Client: One target histidine is clasped by both chains of this antibody Fv. It belongs to the hypervirulence associated protein TUDOR domain-containing protein from Deinococcus.

The target sequence is: MALKVGDHVKWKSHGGEARGRVVQVAHTDGEVGGFHYRASRDDPRSIVELQDGKHAAHTGEALTKVE

The starting antibody is: VH: EVQLQQSGAELVRPGASVKLSCKASGYTDTGFIFHWVKQTPVHGLEWIGAIFLESGNPVYNQKFKGKATLTADISSTTAYMELRSLTSEDSAVYFCISVKITSITRYWGQGTTLTVSS VL: DIVMTQSPSSLAVSAGEKVTLSCKSSQSLFDEEDGDNQLAWYQQKPGLSPTLLIYWASTRFSGVPDRFTGSGSGTDFTLTITSVQAEDLAVYYCKQSIDDPTFGGGTKLEIK

The predicted pose of the binder on its target:
Amino acid sequence: MALKVGDHVKWKSHGGEARGRVVQVAHTDGEVGGFHYRASRDDPRSIVELQDGKHAAHTGEALTKVE
Amino acid sequence: EVQLQQSGAELVRPGASVKLSCKASGYTDTGFIFHWVKQTPVHGLEWIGAIFLESGNPVYNQKFKGKATLTADISSTTAYMELRSLTSEDSAVYFCISVKITSITRYWGQGTTLTVSS
Amino acid sequence: DIVMTQSPSSLAVSAGEKVTLSCKSSQSLFDEEDGDNQLAWYQQKPGLSPTLLIYWASTRFSGVPDRFTGSGSGTDFTLTITSVQAEDLAVYYCKQSIDDPTFGGGTKLEIK
């Protein structure tokens, strides 16, 4: 499922279900919040902001869009 | 080309507060996170926290909660860090760093020297 | 917090020599989702801001000379500089970013 900026998403994290908002989609390697993520055109990363202000980078497969 | 200009050196007394600034120029969007790092000869580099310019939502190293407050102004592309209840332990060089969230592009400010002297 | 321990704290070598710097973390830096170690090396020359040398433990940042080689995984990491140059005079920091970033104490490299 294609994700776009502004989508609200959830995913499995270490402490249970996490939620956030997609703030960008990356198609090249990058860094968010100190974390170096791997990305390409064929394997992009959605950059999400959590409610606490932290950021994460996840594959589309790891994320579920919420209504 | 993005450039970061940090505010000038500060000499302050214990117990006071100070607000440091980090102005970015050359931005074409708001997809940048500003990090703040403290550097001392004894402890080296310590991450203080970060703030996403677009949302204004900060995140802090637990060690610096209560000491540092991060804010940002989208219209001027400026990040701010306020340090309160200053002691000699707060004397350091403070760097701001901006990172574009979709690339490995990192820009460092020149550092601001803070001296807390009684 | 994840504690990063660097050794040695300082060393002096002659130009052309090989040096090996150690960085150890209190927890694994391996990220299972991407399969990468979240370990970076920074170089700080006197009077300047730090610059990124290595990320993902072994990937050289753009423009970094081949004489800088990062290796290791999990909790044990090494930066090797082959044929040290005069311009390599700096403090070298490792940094983890599997969680909130923490830095090692640094290794000061001097050229005799």

Consultant: That is target His36. All the structures and binding effects we discuss are computed, and none is measured. Numbering runs sequentially along each chain rather than by an antibody scheme, and antibody residues are marked heavy or light. Each trial is compared with the baseline, the best design so far.

Client: Light Asp31 rests against target Phe35. What does Asp31Glu do?

Consultant: Predicted affinity holds about level, and the baseline stays. Glutamate still meets target Phe35, so there seems to be room for a longer acid but no reward for it.

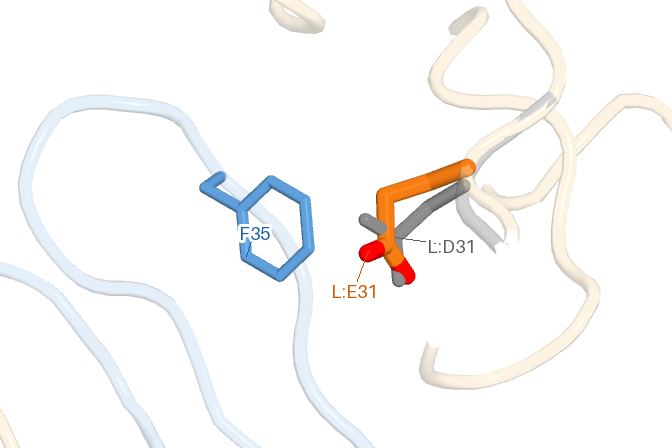
Light Asp31Glu beside target Phe35, with the old side chain gray, the new one orange and the target blue. Dashes in these pictures mark polar contacts in a single prediction; only those that persist from model to model count as bonds in the text.

Client: Light Asp34 forms a salt bridge with target Arg45. What about Asp34Met?

Consultant: Predicted affinity decreases. The variant cannot be placed reliably, but methionine is uncharged, so losing the ion pair is the likely cost.

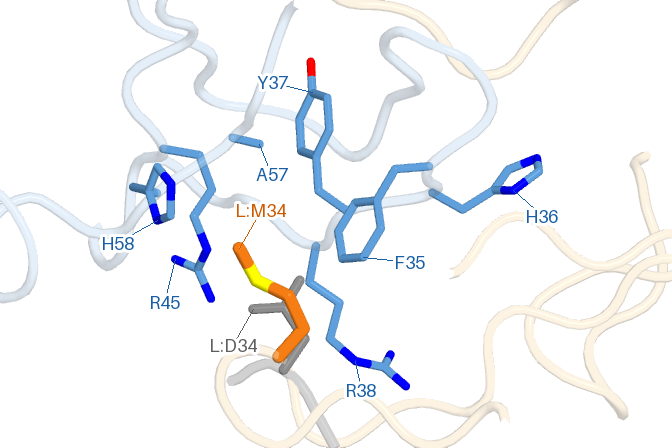
Light Asp34Met, with target residues including Arg38 and Arg45.

Client: And light Gln38Tyr? The glutamine touches target Phe35 and His36, and hydrogen bonds to that histidine's backbone.

Consultant: There is a large decrease in predicted affinity. The new contacts are uncertain; a bulky, rigid ring probably cannot reproduce the amide's hydrogen bond in the same space.

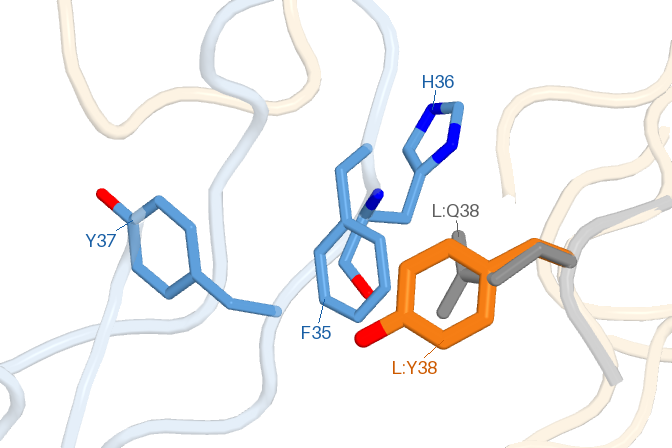
Light Gln38Tyr laid onto the earlier design's pose, near target Phe35, His36 and Tyr37.

Client: Light Ser97 sits against target Gly34 and hydrogen bonds to its backbone. How does Ser97Gln fare?

Consultant: It decreases predicted affinity and leaves the binding geometry in doubt. Glycine allows a close approach, which may suit a short hydroxyl better than a long amide.

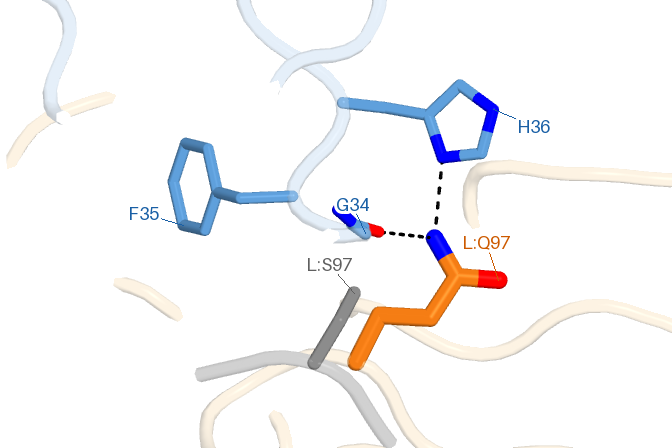
Light Ser97Gln with target Gly34, Phe35 and His36.

Client: Heavy Ser55 hydrogen bonds to target Glu49. What happens with Ser55Gly?

Consultant: Predicted affinity decreases sharply, so the starting design remains the baseline. No dependable structure emerges, but glycine removes the hydroxyl and may also loosen the CDR-H2 loop.

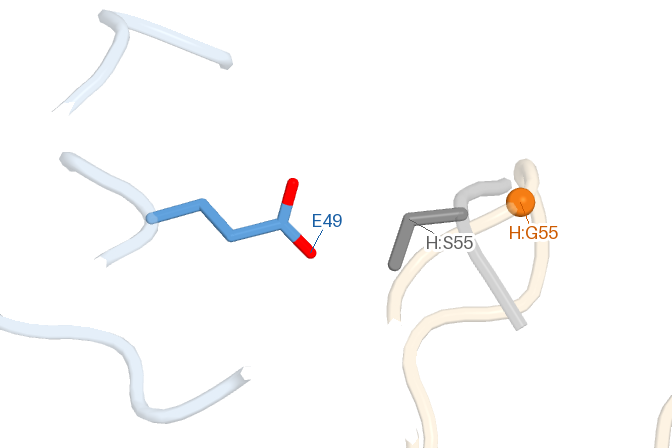
Heavy Ser55Gly and target Glu49.

Client: In CDR-H3, heavy Ile104 lies against target Gly30 and His36. What about Ile104Thr?

Consultant: Predicted affinity increases, making this the baseline. Threonine contacts target Asp29 instead. A smaller, polar side chain plausibly suits that acidic neighbor better than pure hydrocarbon does.

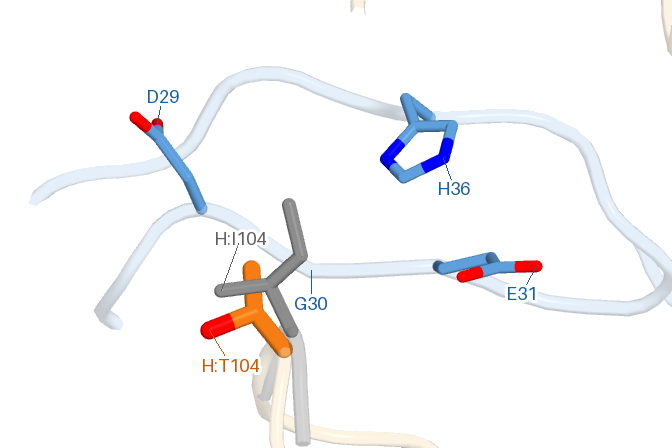
Heavy Ile104Thr among target Asp29, Gly30, Glu31 and His36.

Client: Next is heavy Gly31Asn + Ile33Leu + Arg106Gln. The glycine has no stable contact, the isoleucine touches target His55, and the arginine forms a salt bridge with target Glu31.

Consultant: Together they increase predicted affinity, and all three carry forward. Heavy Asn31 grazes target Val23 and Gln24, heavy Leu33 meets target Val32, and heavy Gln106 hydrogen bonds to target Glu31. Elsewhere, heavy Glu54 gains a salt bridge with target Arg21 and heavy Thr104 reaches target Gly30, while heavy Thr102 loses its backbone hydrogen bond to target Thr28. The hydrophobic pairing and the new bridge could both help, but no substitution can be credited alone.

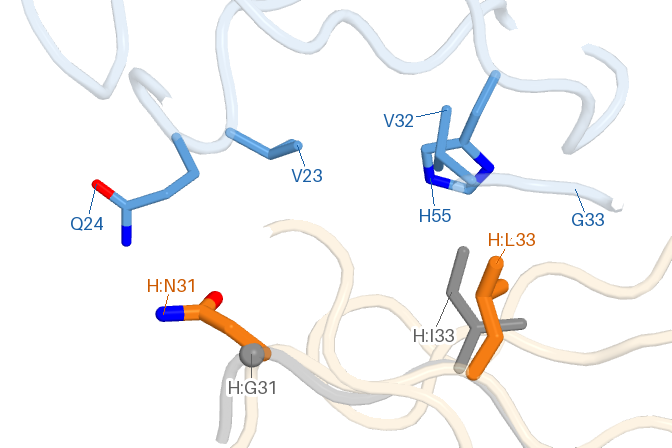
Heavy Ile33Leu + Gly31Asn, with target residues including Val23, Gln24, Val32 and His55.

Client: What of heavy Val99Ile + light Asp34Thr + light Tyr55Asp? The valine touches target Glu31, the aspartate pairs with target Arg45, and the tyrosine, a framework residue, leans on target His36.

Consultant: Predicted affinity decreases greatly, and the contacts cannot be read with confidence. Removing both a salt bridge and an aromatic contact is a plausible cause, though the individual effects are unresolved.

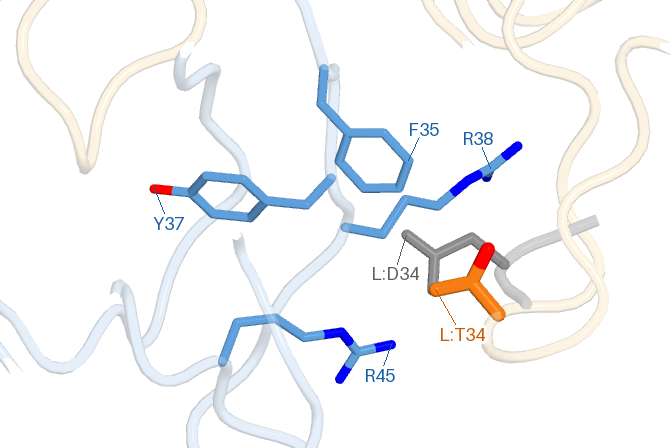
Light Asp34Thr with target Phe35, Tyr37, Arg38 and Arg45.

Client: Light Pro101 in CDR-L3 only brushes target Gly33. Does Pro101Val matter?

Consultant: It brings an increase in predicted affinity and joins the baseline. Valine lightly touches target Gly33 and Gly34, too little to explain the gain. Replacing proline may let the loop settle differently.

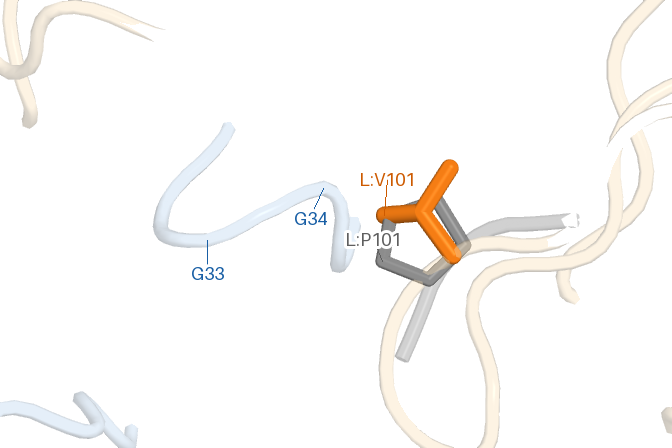
Light Pro101Val beside target Gly33 and Gly34.

Client: Consider heavy Leu33Gly + light Glu33Gly + light Tyr55Arg. The old residues touch target Val32, His58 and His36, respectively.

Consultant: A steep decrease in predicted affinity follows, with no trustworthy arrangement of the complex. The glycines strip away contacting side chains and arginine replaces a ring with a flexible cation; any of these could contribute.

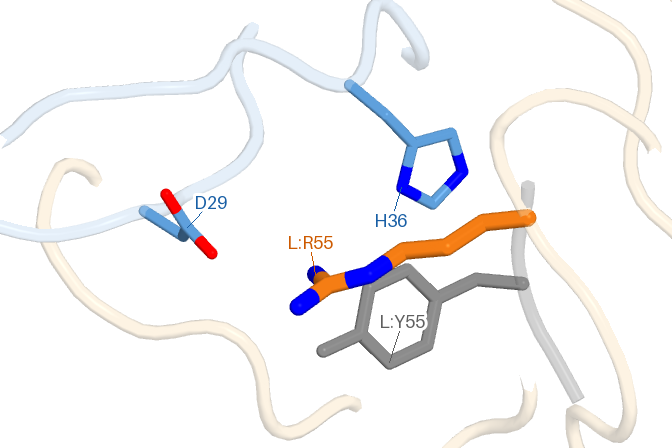
Light Tyr55Arg with target Asp29 and His36.

Client: And heavy Leu33Pro + heavy Ser103Asn + light Asp36Gly? The leucine meets target Val32, the serine bonds backbone to backbone with target Glu31, and the aspartate forms a salt bridge with target Arg38.

Consultant: Predicted affinity decreases markedly. The structure is uncertain, but proline may distort CDR-H1, and glycine cannot supply the charge that pairs with target Arg38.

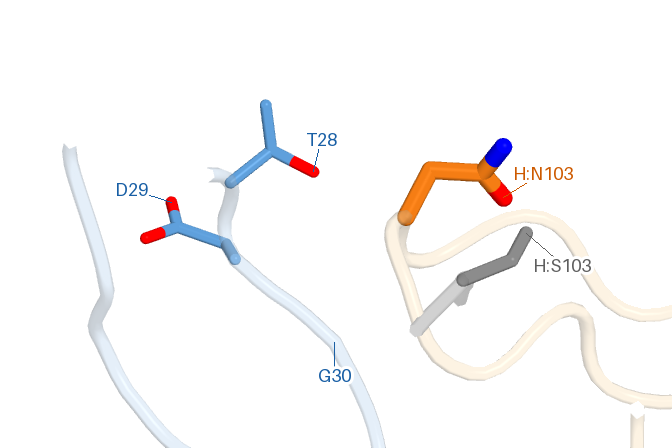
Heavy Ser103Asn near target Thr28, Asp29 and Gly30.

Client: What does light Tyr55Glu do by itself, replacing the ring against target His36?

Consultant: That alone causes a large decrease in predicted affinity. Where glutamate sits is unclear. Aspartate and arginine here also accompany large losses, although in combinations, which suggests that neither charge can stand in for the aromatic ring.

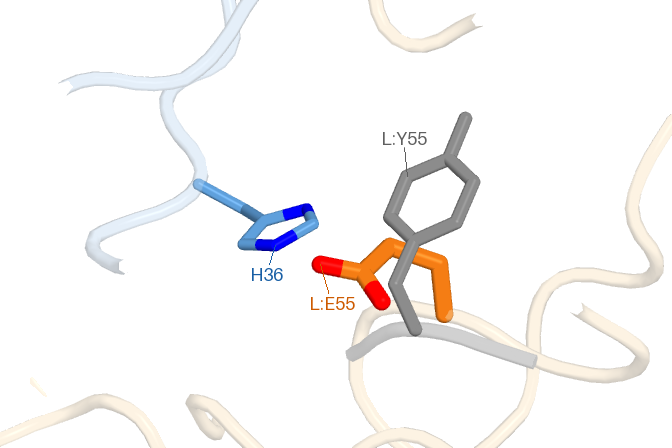
Light Tyr55Glu and target His36.

Client: How about heavy Ser55Arg + heavy Thr102Ser + light Asp31Thr? The serine bonds to target Glu49, the threonine touches target Gln24 and Ala26, and the aspartate meets target Phe35.

Consultant: The combination strongly decreases predicted affinity. Heavy Arg55 lies against target Val23 without the Glu49 bond, heavy Ser102 trades its packing for a backbone hydrogen bond to target Thr28, and light Thr31 keeps target Phe35. Heavy Asn31 gains a hydrogen bond to target Gln24, and light Lys95 a salt bridge with target Glu31. However, heavy Phe52, Glu54 and Ile101 lose their contacts with target Val23, Arg21 and Val32, respectively. As with glycine at heavy position 55, the missing hydroxyl is a suspect.

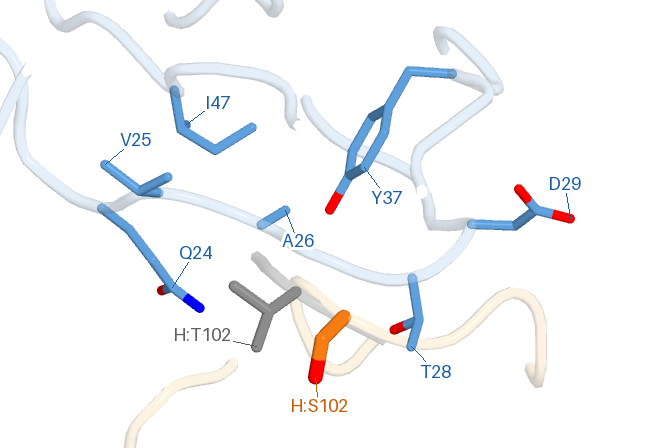
Heavy Thr102Ser, with target residues including Gln24, Ala26 and Thr28.

Client: Take heavy Val59Asp + Val99Glu + Ser103Thr. The valines touch target Lys54 and Glu31, respectively, and the serine has its backbone bond with that glutamate.

Consultant: Predicted affinity is essentially unchanged, so the baseline stands. Heavy Asp59 forms a salt bridge with target Lys54, and heavy Thr103 keeps the backbone bond. Heavy Glu99 hydrogen bonds to the backbone of target Gly33 and Gly34, but sits near the like charge of target Glu31. Heavy Asn57 leaves target Glu49 for Gln51 and Gly53, and heavy Thr102 regains its bond to target Thr28. Gains and costs may cancel.

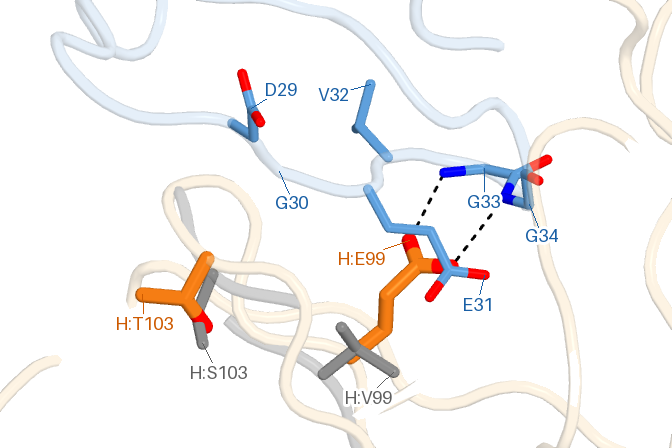
Heavy Val99Glu + Ser103Thr along the target stretch from Asp29 to Gly34.

Client: What about heavy Ser55Gly + light Asp31Leu + light Tyr55Arg, where the old residues contact target Glu49, Phe35 and His36?

Consultant: Predicted affinity decreases by a wide margin, and the pose is unreliable. The heavy substitution is already costly alone in an earlier baseline, and losing the tyrosine probably adds to that. The leucine's effect cannot be separated.

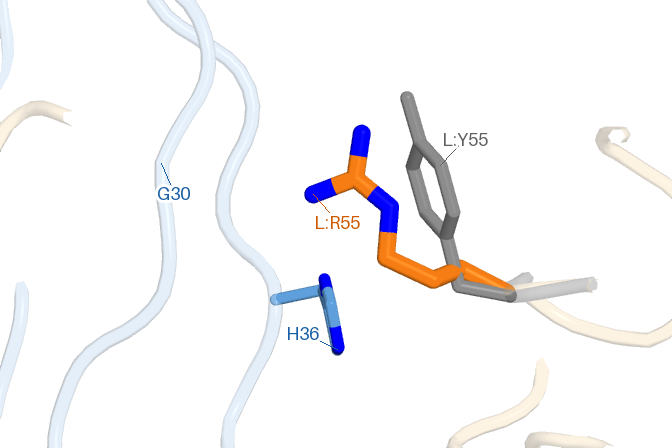
Light Tyr55Arg laid onto the earlier design's pose, with target Gly30 and His36.

Client: Then heavy Phe32Val + heavy Lys100His + light Phe30Leu? Neither phenylalanine touches the target consistently, and the lysine just skims target Glu31.

Consultant: Predicted affinity increases, and all three enter the baseline. Histidine still only skims target Glu31, and the other two make no lasting contact. Heavy Glu54 comes near the like charge of target Glu49. These contacts do not explain the gain; an effect on loop shape is possible.

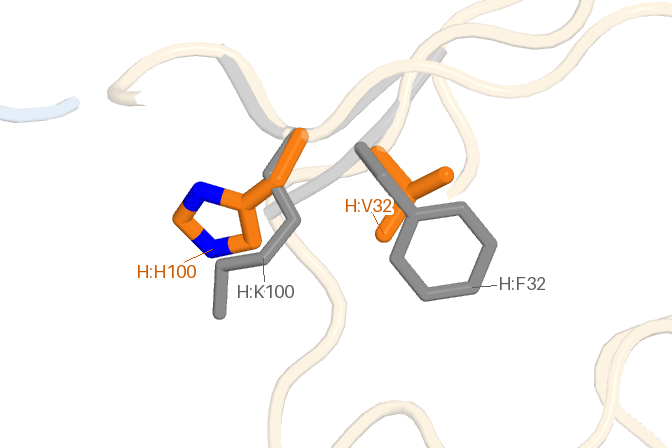
Heavy Lys100His + Phe32Val, with no target residue close enough to draw.

Client: Heavy Leu33 rests on target Val32. What does Leu33Phe do?

Consultant: It leaves predicted affinity about the same, so leucine stays. The ring reaches target Val32, Gly33 and His55. Heavy Ile101 and Thr102 gain backbone hydrogen bonds to target Glu31 and Thr28, while heavy Thr104 loses target Gly30. The extra bulk apparently fits without a net benefit.

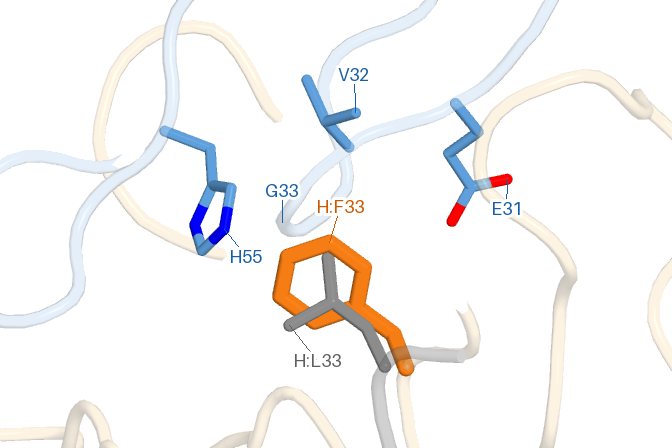
Heavy Leu33Phe with target Glu31, Val32, Gly33 and His55.

Client: Light Asp100 forms a salt bridge with target Lys54. What about Asp100Gly?

Consultant: Predicted affinity hardly moves, and the baseline is kept. Glycine has no persistent target contact. The bridge may be worth little, as often happens when water competes for surface charges.

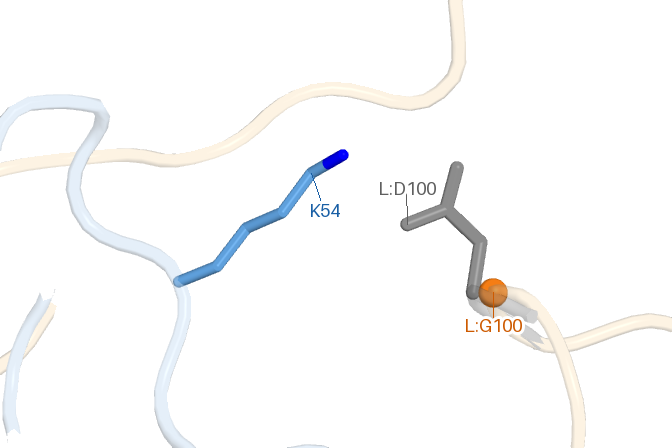
Light Asp100Gly and target Lys54.

Client: Which design comes out best overall?

Consultant: The one carrying heavy Gly31Asn + Phe32Val + Ile33Leu + Lys100His + Ile104Thr + Arg106Gln and light Phe30Leu + Pro101Val. Its predicted affinity increases greatly over the start, and its interface is modelled with confidence.

Its sequence is: VH: EVQLQQSGAELVRPGASVKLSCKASGYTDTNVLFHWVKQTPVHGLEWIGAIFLESGNPVYNQKFKGKATLTADISSTTAYMELRSLTSEDSAVYFCISVHITSTTQYWGQGTTLTVSS VL: DIVMTQSPSSLAVSAGEKVTLSCKSSQSLLDEEDGDNQLAWYQQKPGLSPTLLIYWASTRFSGVPDRFTGSGSGTDFTLTITSVQAEDLAVYYCKQSIDDVTFGGGTKLEIK

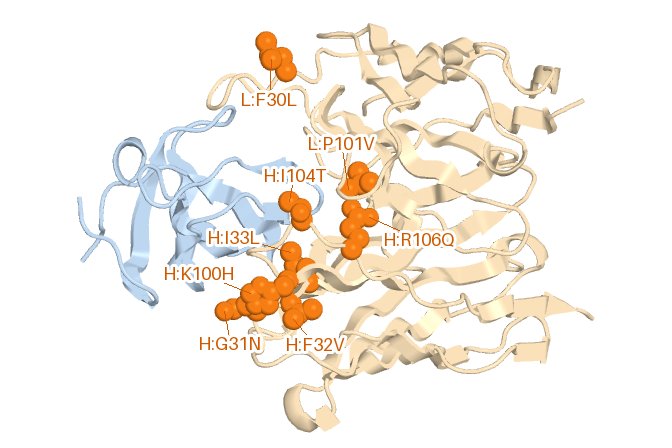
The whole final complex, with the target pale blue, the antibody pale orange and side chains that differ from the start as orange spheres.

Client: So what does this target want from a binder?

Consultant: The predictions favor surrounding target His36 with an aromatic ring at light Tyr55 and an amide at light Gln38. They also favor small hydroxyls at heavy Ser55 and light Ser97, facing target Glu49 and Gly34, and an acid at light Asp34 for target Arg45. Light Trp56 and heavy Phe52 and Ile101 provide further packing, although no trial tests them.

Near target Asp29, threonine is preferred to isoleucine at heavy position 104, and valine is preferred to proline at light position 101. Heavy position 33 accepts leucine or phenylalanine against target Val32. Salt bridges are unequal: the one from light Asp100 appears dispensable.

The predictions argue against charge at light position 55, bulkier residues at light positions 38 and 97, and losing the serine at heavy position 55. Glycine or proline at heavy position 33 and removal of the acid at light position 36 also look risky, though that evidence comes only from combined substitutions.